The target is a TumE family toxin-antitoxin protein from Natrialbaceae, or possibly one domain of it.

Target sequence: MTKDFGETYAEVQAWAVPSSGRYPDGVKYSMQYGNTGAETIIRYDNFPDHPGTTPHHKHLPNGETTDIEFSGLEALYDRFKQEVCDHGEHW

Starting antibody Fv, numbered sequentially along each chain: VH: EVQLVESGPGLVKPSETLSLTCTVSRFSMGNRFWTWIRQPPGKGLEWIGGIYSNGKTYYSSWAKSRVTISVDTSKNQFSLKLSSVTAADTAVYYCARDDFFSPHIPAEFGLWGQGTLVTVSS VL: DIQMTQSPSSLSASVGDRVTITCQSIKSASDIYLGWYQQKPGKAPKLLIYETDLLQSGVPSRFSGSGSGTDFTLTISSLQPEDFATYYCAGVDKSTGILTFGQGTKVEIK

All structures and binding effects here are computed, so treat them as reasonable guesses rather than measurements.

## Step 1: light-chain 51 and 54

Once light-chain E to Q at position 51 and L to Y at position 54 are made, the binder is predicted to grip the target far more loosely than the starting design does. The variant cannot be placed reliably. In the original CDR-L2, E51 forms salt bridges with target R22 and K28 and hydrogen bonds with R22 and Y23, while L54 rests against V17 and Y23. Losing the negative charge is a plausible cause, though the bulkier tyrosine may contribute.

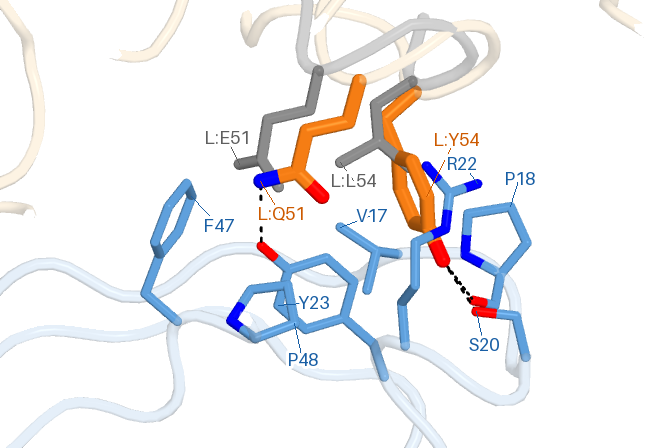
Light-chain E to Q at 51 and L to Y at 54 near target V17, R22 and Y23, with old side chains gray, new ones orange and target residues blue. The close-ups each come from a single predicted structure, whose polar contacts are dashed; only those that persist from model to model count as bonds in the text.

## Step 2: heavy-chain 99

The complex bearing heavy-chain D to Q at position 99 is likely no different in affinity from the running best. This CDR-H3 residue gives up a backbone hydrogen bond to target Q13 and finds no lasting replacement, so that bond seems dispensable.

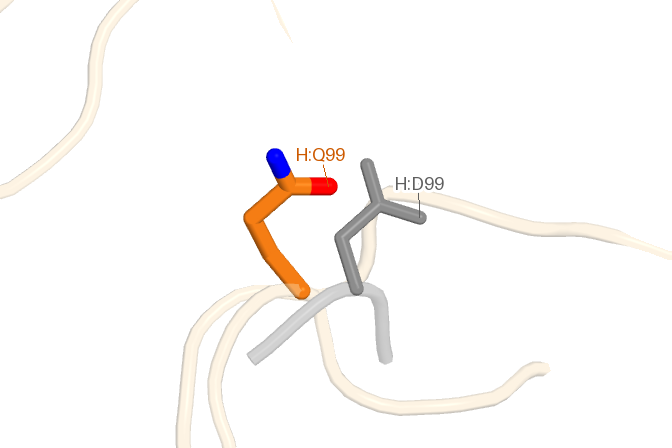
Heavy-chain D to Q at 99, with no target residue near enough to draw.

## Step 3: heavy-chain 106

Heavy-chain P to G at position 106 gives no predicted change in affinity. The CDR-H3 proline only grazes target F47, so glycine, with no steady contact, has little to lose.

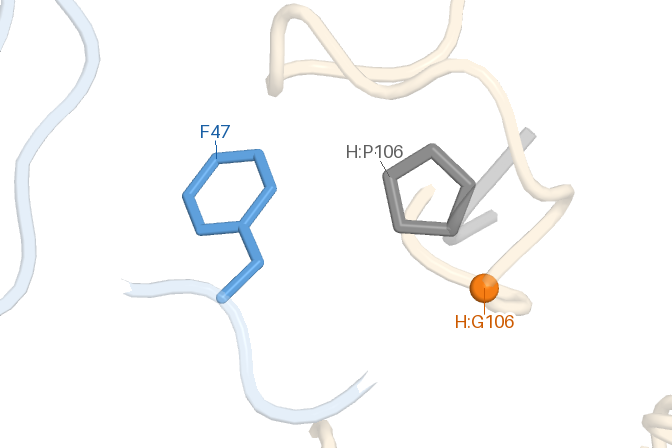
Heavy-chain P to G at 106 beside target F47.

## Step 4: light-chain 33 and 51

With light-chain Y to F at position 33 and E to Y at position 51, the binder should hold the target more loosely than the running best does. Its position becomes uncertain. Phenylalanine retains the CDR-L1 ring that lay against target F47, so I suspect position 51, where tyrosine cannot replace the salt bridges.

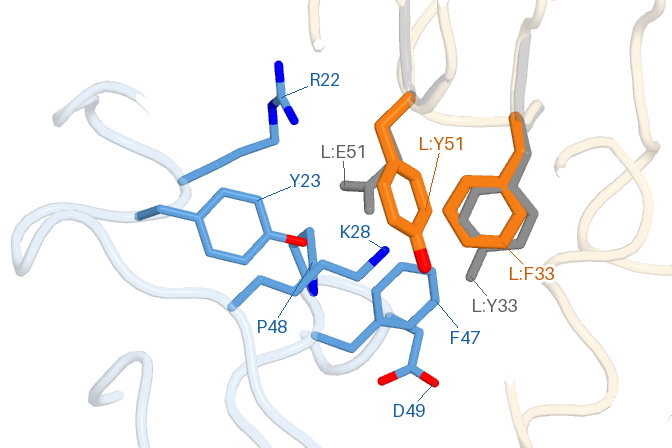
Light-chain Y to F at 33 and E to Y at 51, overlaid on the earlier pose near target R22, K28 and F47.

## Step 5: heavy-chain 103, light-chain 53

The complex with heavy-chain P to I at position 103 and light-chain D to Y at position 53 is likely far looser than the running best. No dependable arrangement emerges. P103 in CDR-H3 sat against target R43, and D53 in CDR-L2 paired with target R22. Either altered loop shape or the lost charge could be responsible.

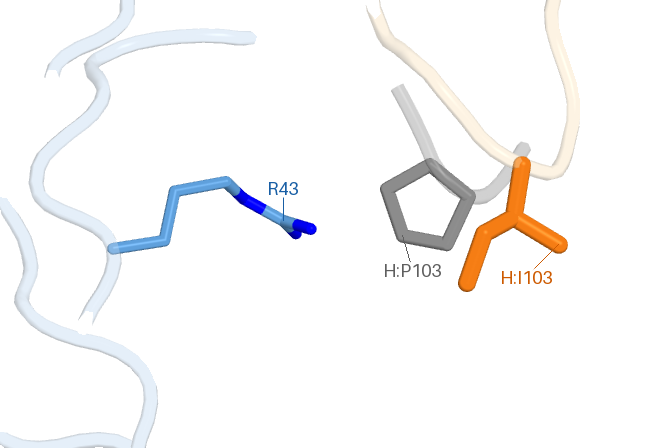
Heavy-chain P to I at 103, overlaid on the earlier pose beside target R43.

## Step 6: heavy-chain 101

Heavy-chain F to P at position 101 brings a predicted gain in affinity and becomes the running best. The phenylalanine leaned on target Q32, whereas proline nestles against S30 and makes a backbone hydrogen bond to R43. The bond to target Q13 also passes from heavy-chain D99 to R32. A compact, rigid residue probably seats CDR-H3 better against these target strands.

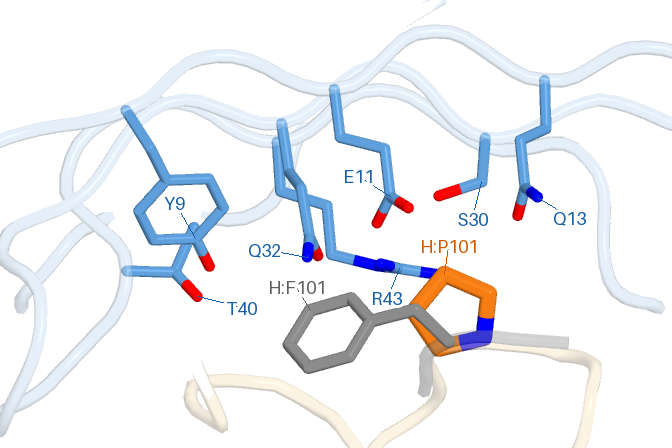
Heavy-chain F to P at 101 near target S30, Q32 and R43.

## Step 7: heavy-chain 53 and 103, light-chain 33 and 51

Once the heavy chain takes S to R at position 53 and P to D at 103, and the light chain Y to I at 33 and E to D at 51, the predicted grip is far looser than the running best's. Heavy-chain R53 in CDR-H2 gains a hydrogen bond to the target T36 backbone, but D103 only brushes R43. Light-chain I33 loses target F47, and D51 keeps R22 but misses K28, presumably because aspartate is shorter.

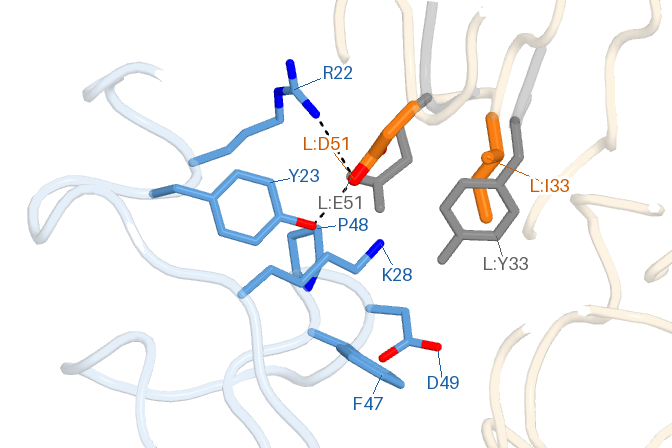
Light-chain E to D at 51 and Y to I at 33 near target R22, K28 and F47.

## Step 8: heavy-chain 31, 53, 102 and 108

The complex bearing heavy-chain N to R at position 31, S to H at 53, S to A at 102 and E to Q at 108 is likely looser than the running best. The first three turn glancing contacts into firmer ones, with target Y9, A38 and R43 respectively. Meanwhile Q108 in CDR-H3 loses the salt bridge to target K28. That may matter, but the contacts alone do not settle the cause.

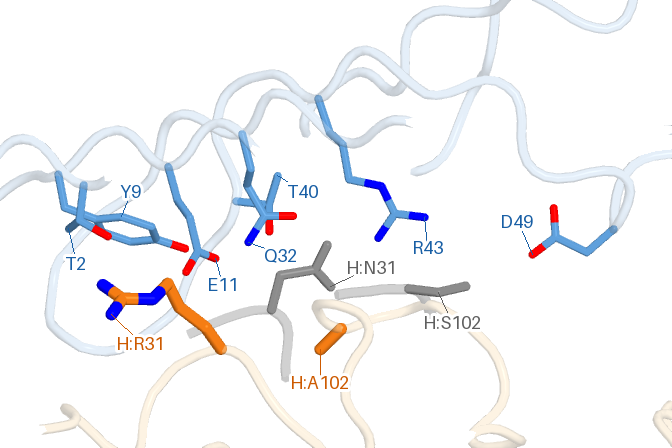
Heavy-chain N to R at 31 and S to A at 102 near target Y9, R43 and D49.

## Step 9: heavy-chain 27 and 31, light-chain 53 and 54

Heavy-chain F to K at position 27 and N to D at 31, with light-chain D to Y at 53 and L to S at 54, give a large predicted loss in affinity. The model finds no convincing placement. Both CDR-H1 residues had only faint contacts, so suspicion falls on CDR-L2, which gives up an acid facing target R22 and a hydrophobic side chain against V17 and Y23.

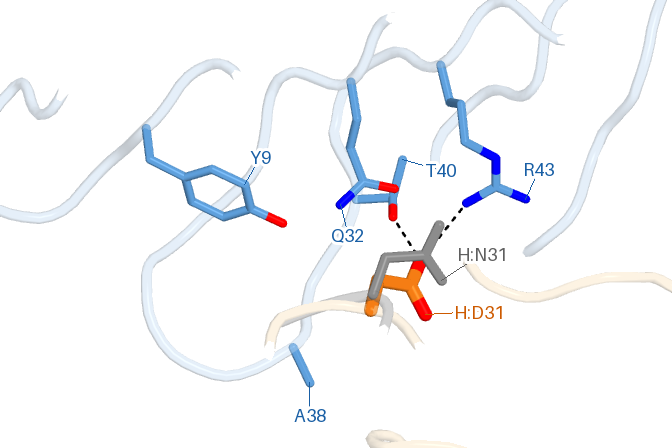
Heavy-chain N to D at 31 near target Y9, Q32 and R43.

## Step 10: heavy-chain 99, light-chain 50, 51 and 54

With heavy-chain D to S at position 99, plus light-chain Y to M at 50, E to L at 51 and L to G at 54, the binder is expected to grip far more loosely than the running best. How it would sit is unclear. Heavy-chain D99 and light-chain framework Y50 were marginal contacts. More probably, the damage comes from putting leucine between target R22 and K28 and removing the side chain against V17 and Y23.

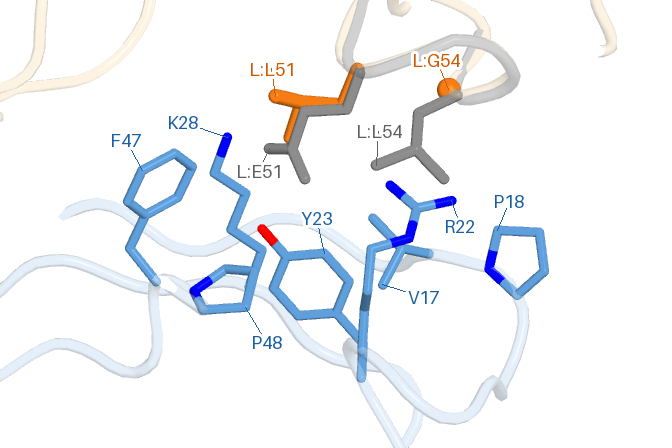
Light-chain E to L at 51 and L to G at 54, overlaid on the earlier pose near target R22, Y23 and K28.

## Step 11: heavy-chain 28, light-chain 33

The complex with heavy-chain S to Y at position 28 and light-chain Y to R at position 33 is likely about as tight as the running best, and neither mutation is kept. Y28 in CDR-H1 extends its contact from target Y9 to T36. R33 trades packing on target F47 for a salt bridge with D49, but sits near positively charged K28. Gains and costs may cancel.

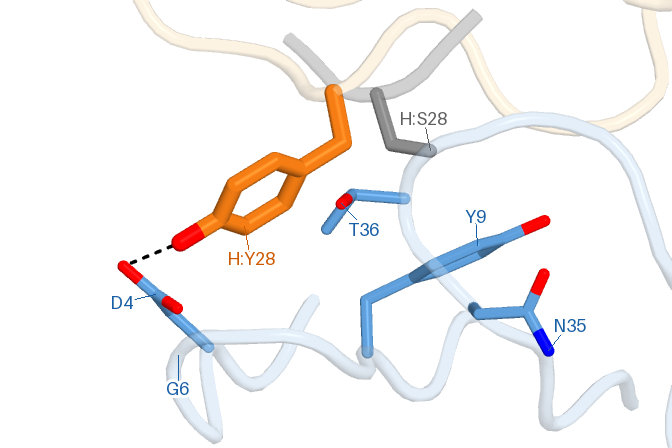
Heavy-chain S to Y at 28 near target Y9 and T36.

## Step 12: heavy-chain 28, 53, 103 and 106

Heavy-chain S to Y at position 28, S to T at 53, P to D at 103 and P to D at 106 yield a predicted gain in affinity, and all four enter the running best. Y28 spreads across target T2, Y9 and T36, T53 settles against A38, and D103 forms a salt bridge with R43. Heavy-chain R26 also engages target T2 and E11, while D106 eases off F47. Wider packing and paired charges plausibly help, but no single mutation can take the credit.

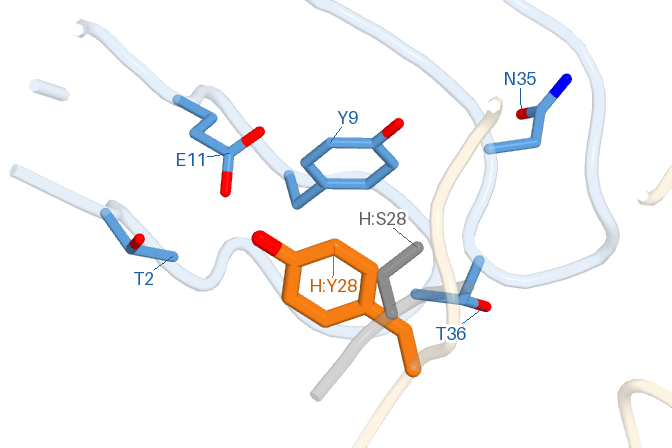
Heavy-chain S to Y at 28 near target T2, Y9 and T36.

## Step 13: heavy-chain 100 and 101, light-chain 50 and 51

Once the heavy chain takes F to L at position 100 and P to T at 101, and the light chain Y to A at 50 and E to R at 51, the predicted grip is far looser than the running best's. No trustworthy complex results. The heavy chain loses the helpful proline and a ring that lay across target W15, K28 and F47. Light-chain R51 would also be expected to repel target R22 and K28.

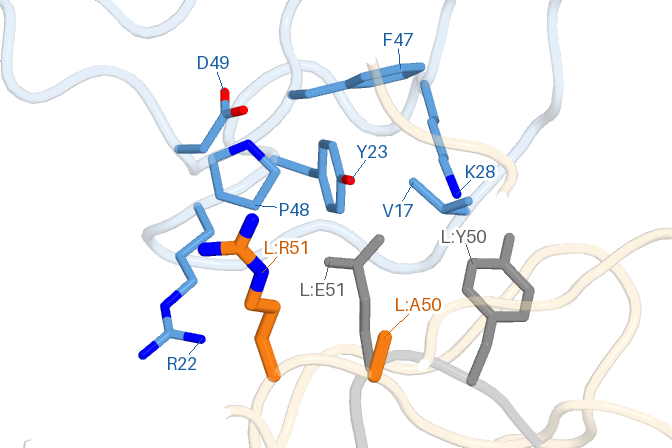
Light-chain E to R at 51 and Y to A at 50 near target R22, Y23 and K28.

## Step 14: heavy-chain 108, light-chain 33

The complex bearing heavy-chain E to D at position 108 and light-chain Y to R at position 33 is likely tighter than the running best, which it replaces. R33 again swaps target F47 for a salt bridge with D49, now without crowding K28. D108 loses its own bridge to K28, so that pairing is evidently not essential here.

Heavy-chain F27, Y28 and P101 pick up target Y9, E11 and F47 respectively, while heavy-chain F100 and light-chain L54 shed some packing. The benefit may come from this overall resettling.

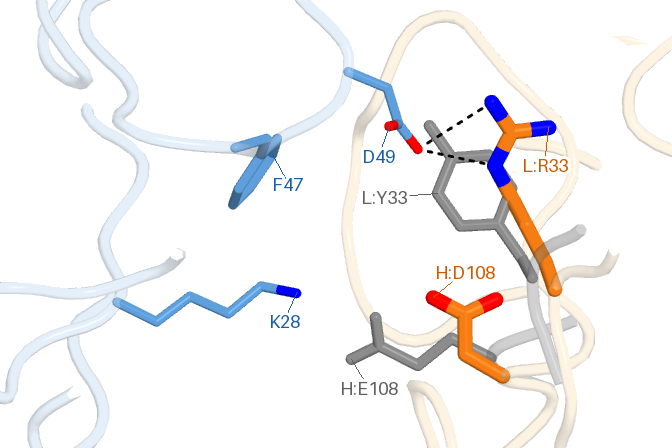
Light-chain Y to R at 33 and heavy-chain E to D at 108 near target K28, F47 and D49.

## Step 15: heavy-chain 32, light-chain 51

Heavy-chain R to D at position 32 with light-chain E to D at position 51 gives a large predicted loss in affinity. In CDR-H1, D32 forfeits the salt bridge to target E11 and the hydrogen bond to Q13, and probably repels E11. D51 holds target R22 but loses K28 and Y23, again suggesting that length matters as well as charge.

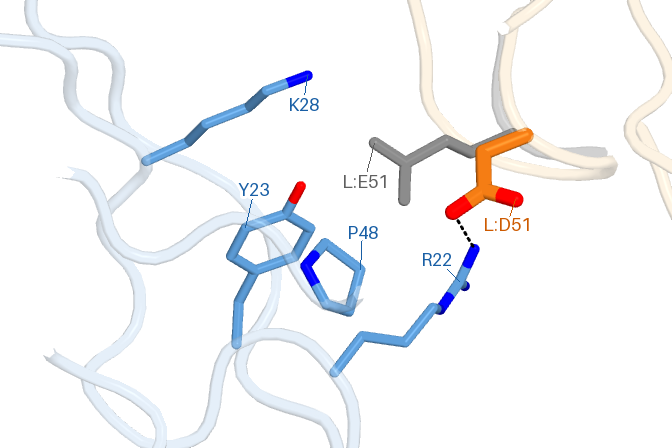
Light-chain E to D at 51 near target R22, Y23 and K28.

## What the target wants

The overall best design comes from step 14 and combines its mutations with those of steps 6 and 12. It is predicted to bind far better than the start, with moderate confidence in the modelled interface.

Final sequence: VH: EVQLVESGPGLVKPSETLSLTCTVSRFYMGNRFWTWIRQPPGKGLEWIGGIYTNGKTYYSSWAKSRVTISVDTSKNQFSLKLSSVTAADTAVYYCARDDFPSDHIDADFGLWGQGTLVTVSS VL: DIQMTQSPSSLSASVGDRVTITCQSIKSASDIRLGWYQQKPGKAPKLLIYETDLLQSGVPSRFSGSGSGTDFTLTISSLQPEDFATYYCAGVDKSTGILTFGQGTKVEIK

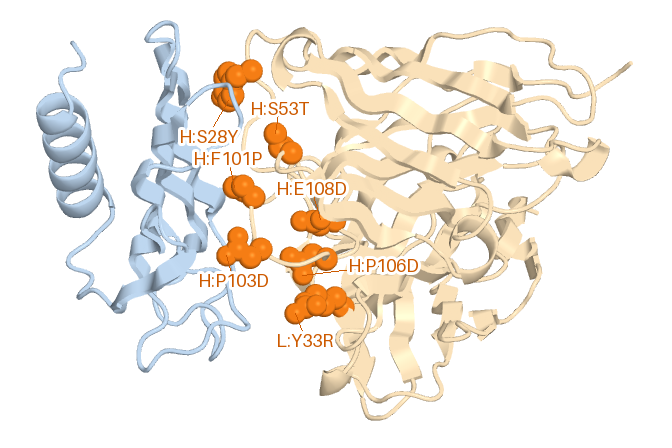
The final complex, with the target pale blue, the binder pale orange and side chains changed from the start as orange spheres.

On the light chain, the predictions favor an acidic CDR-L2: glutamate at 51 to reach both target R22 and K28, aspartate at 53 for R22, and leucine at 54 against Y23. Arginine at 33 can pair with target D49.

On the heavy chain, they favor arginines at 26 and 32 facing target E11, and aromatics at 27 and 28 over T2, Y9 and T36. CDR-H3 does best with phenylalanine at 100 against target W15 and F47, proline at 101 against S30, and aspartate at 103 facing R43. Positions 99 and 106 look tolerant.

Avoid shortening, neutralizing or reversing light-chain E51, removing the acid at light-chain 53, or making heavy-chain 32 acidic. Every such variant is predicted to bind worse, although each also carries other mutations.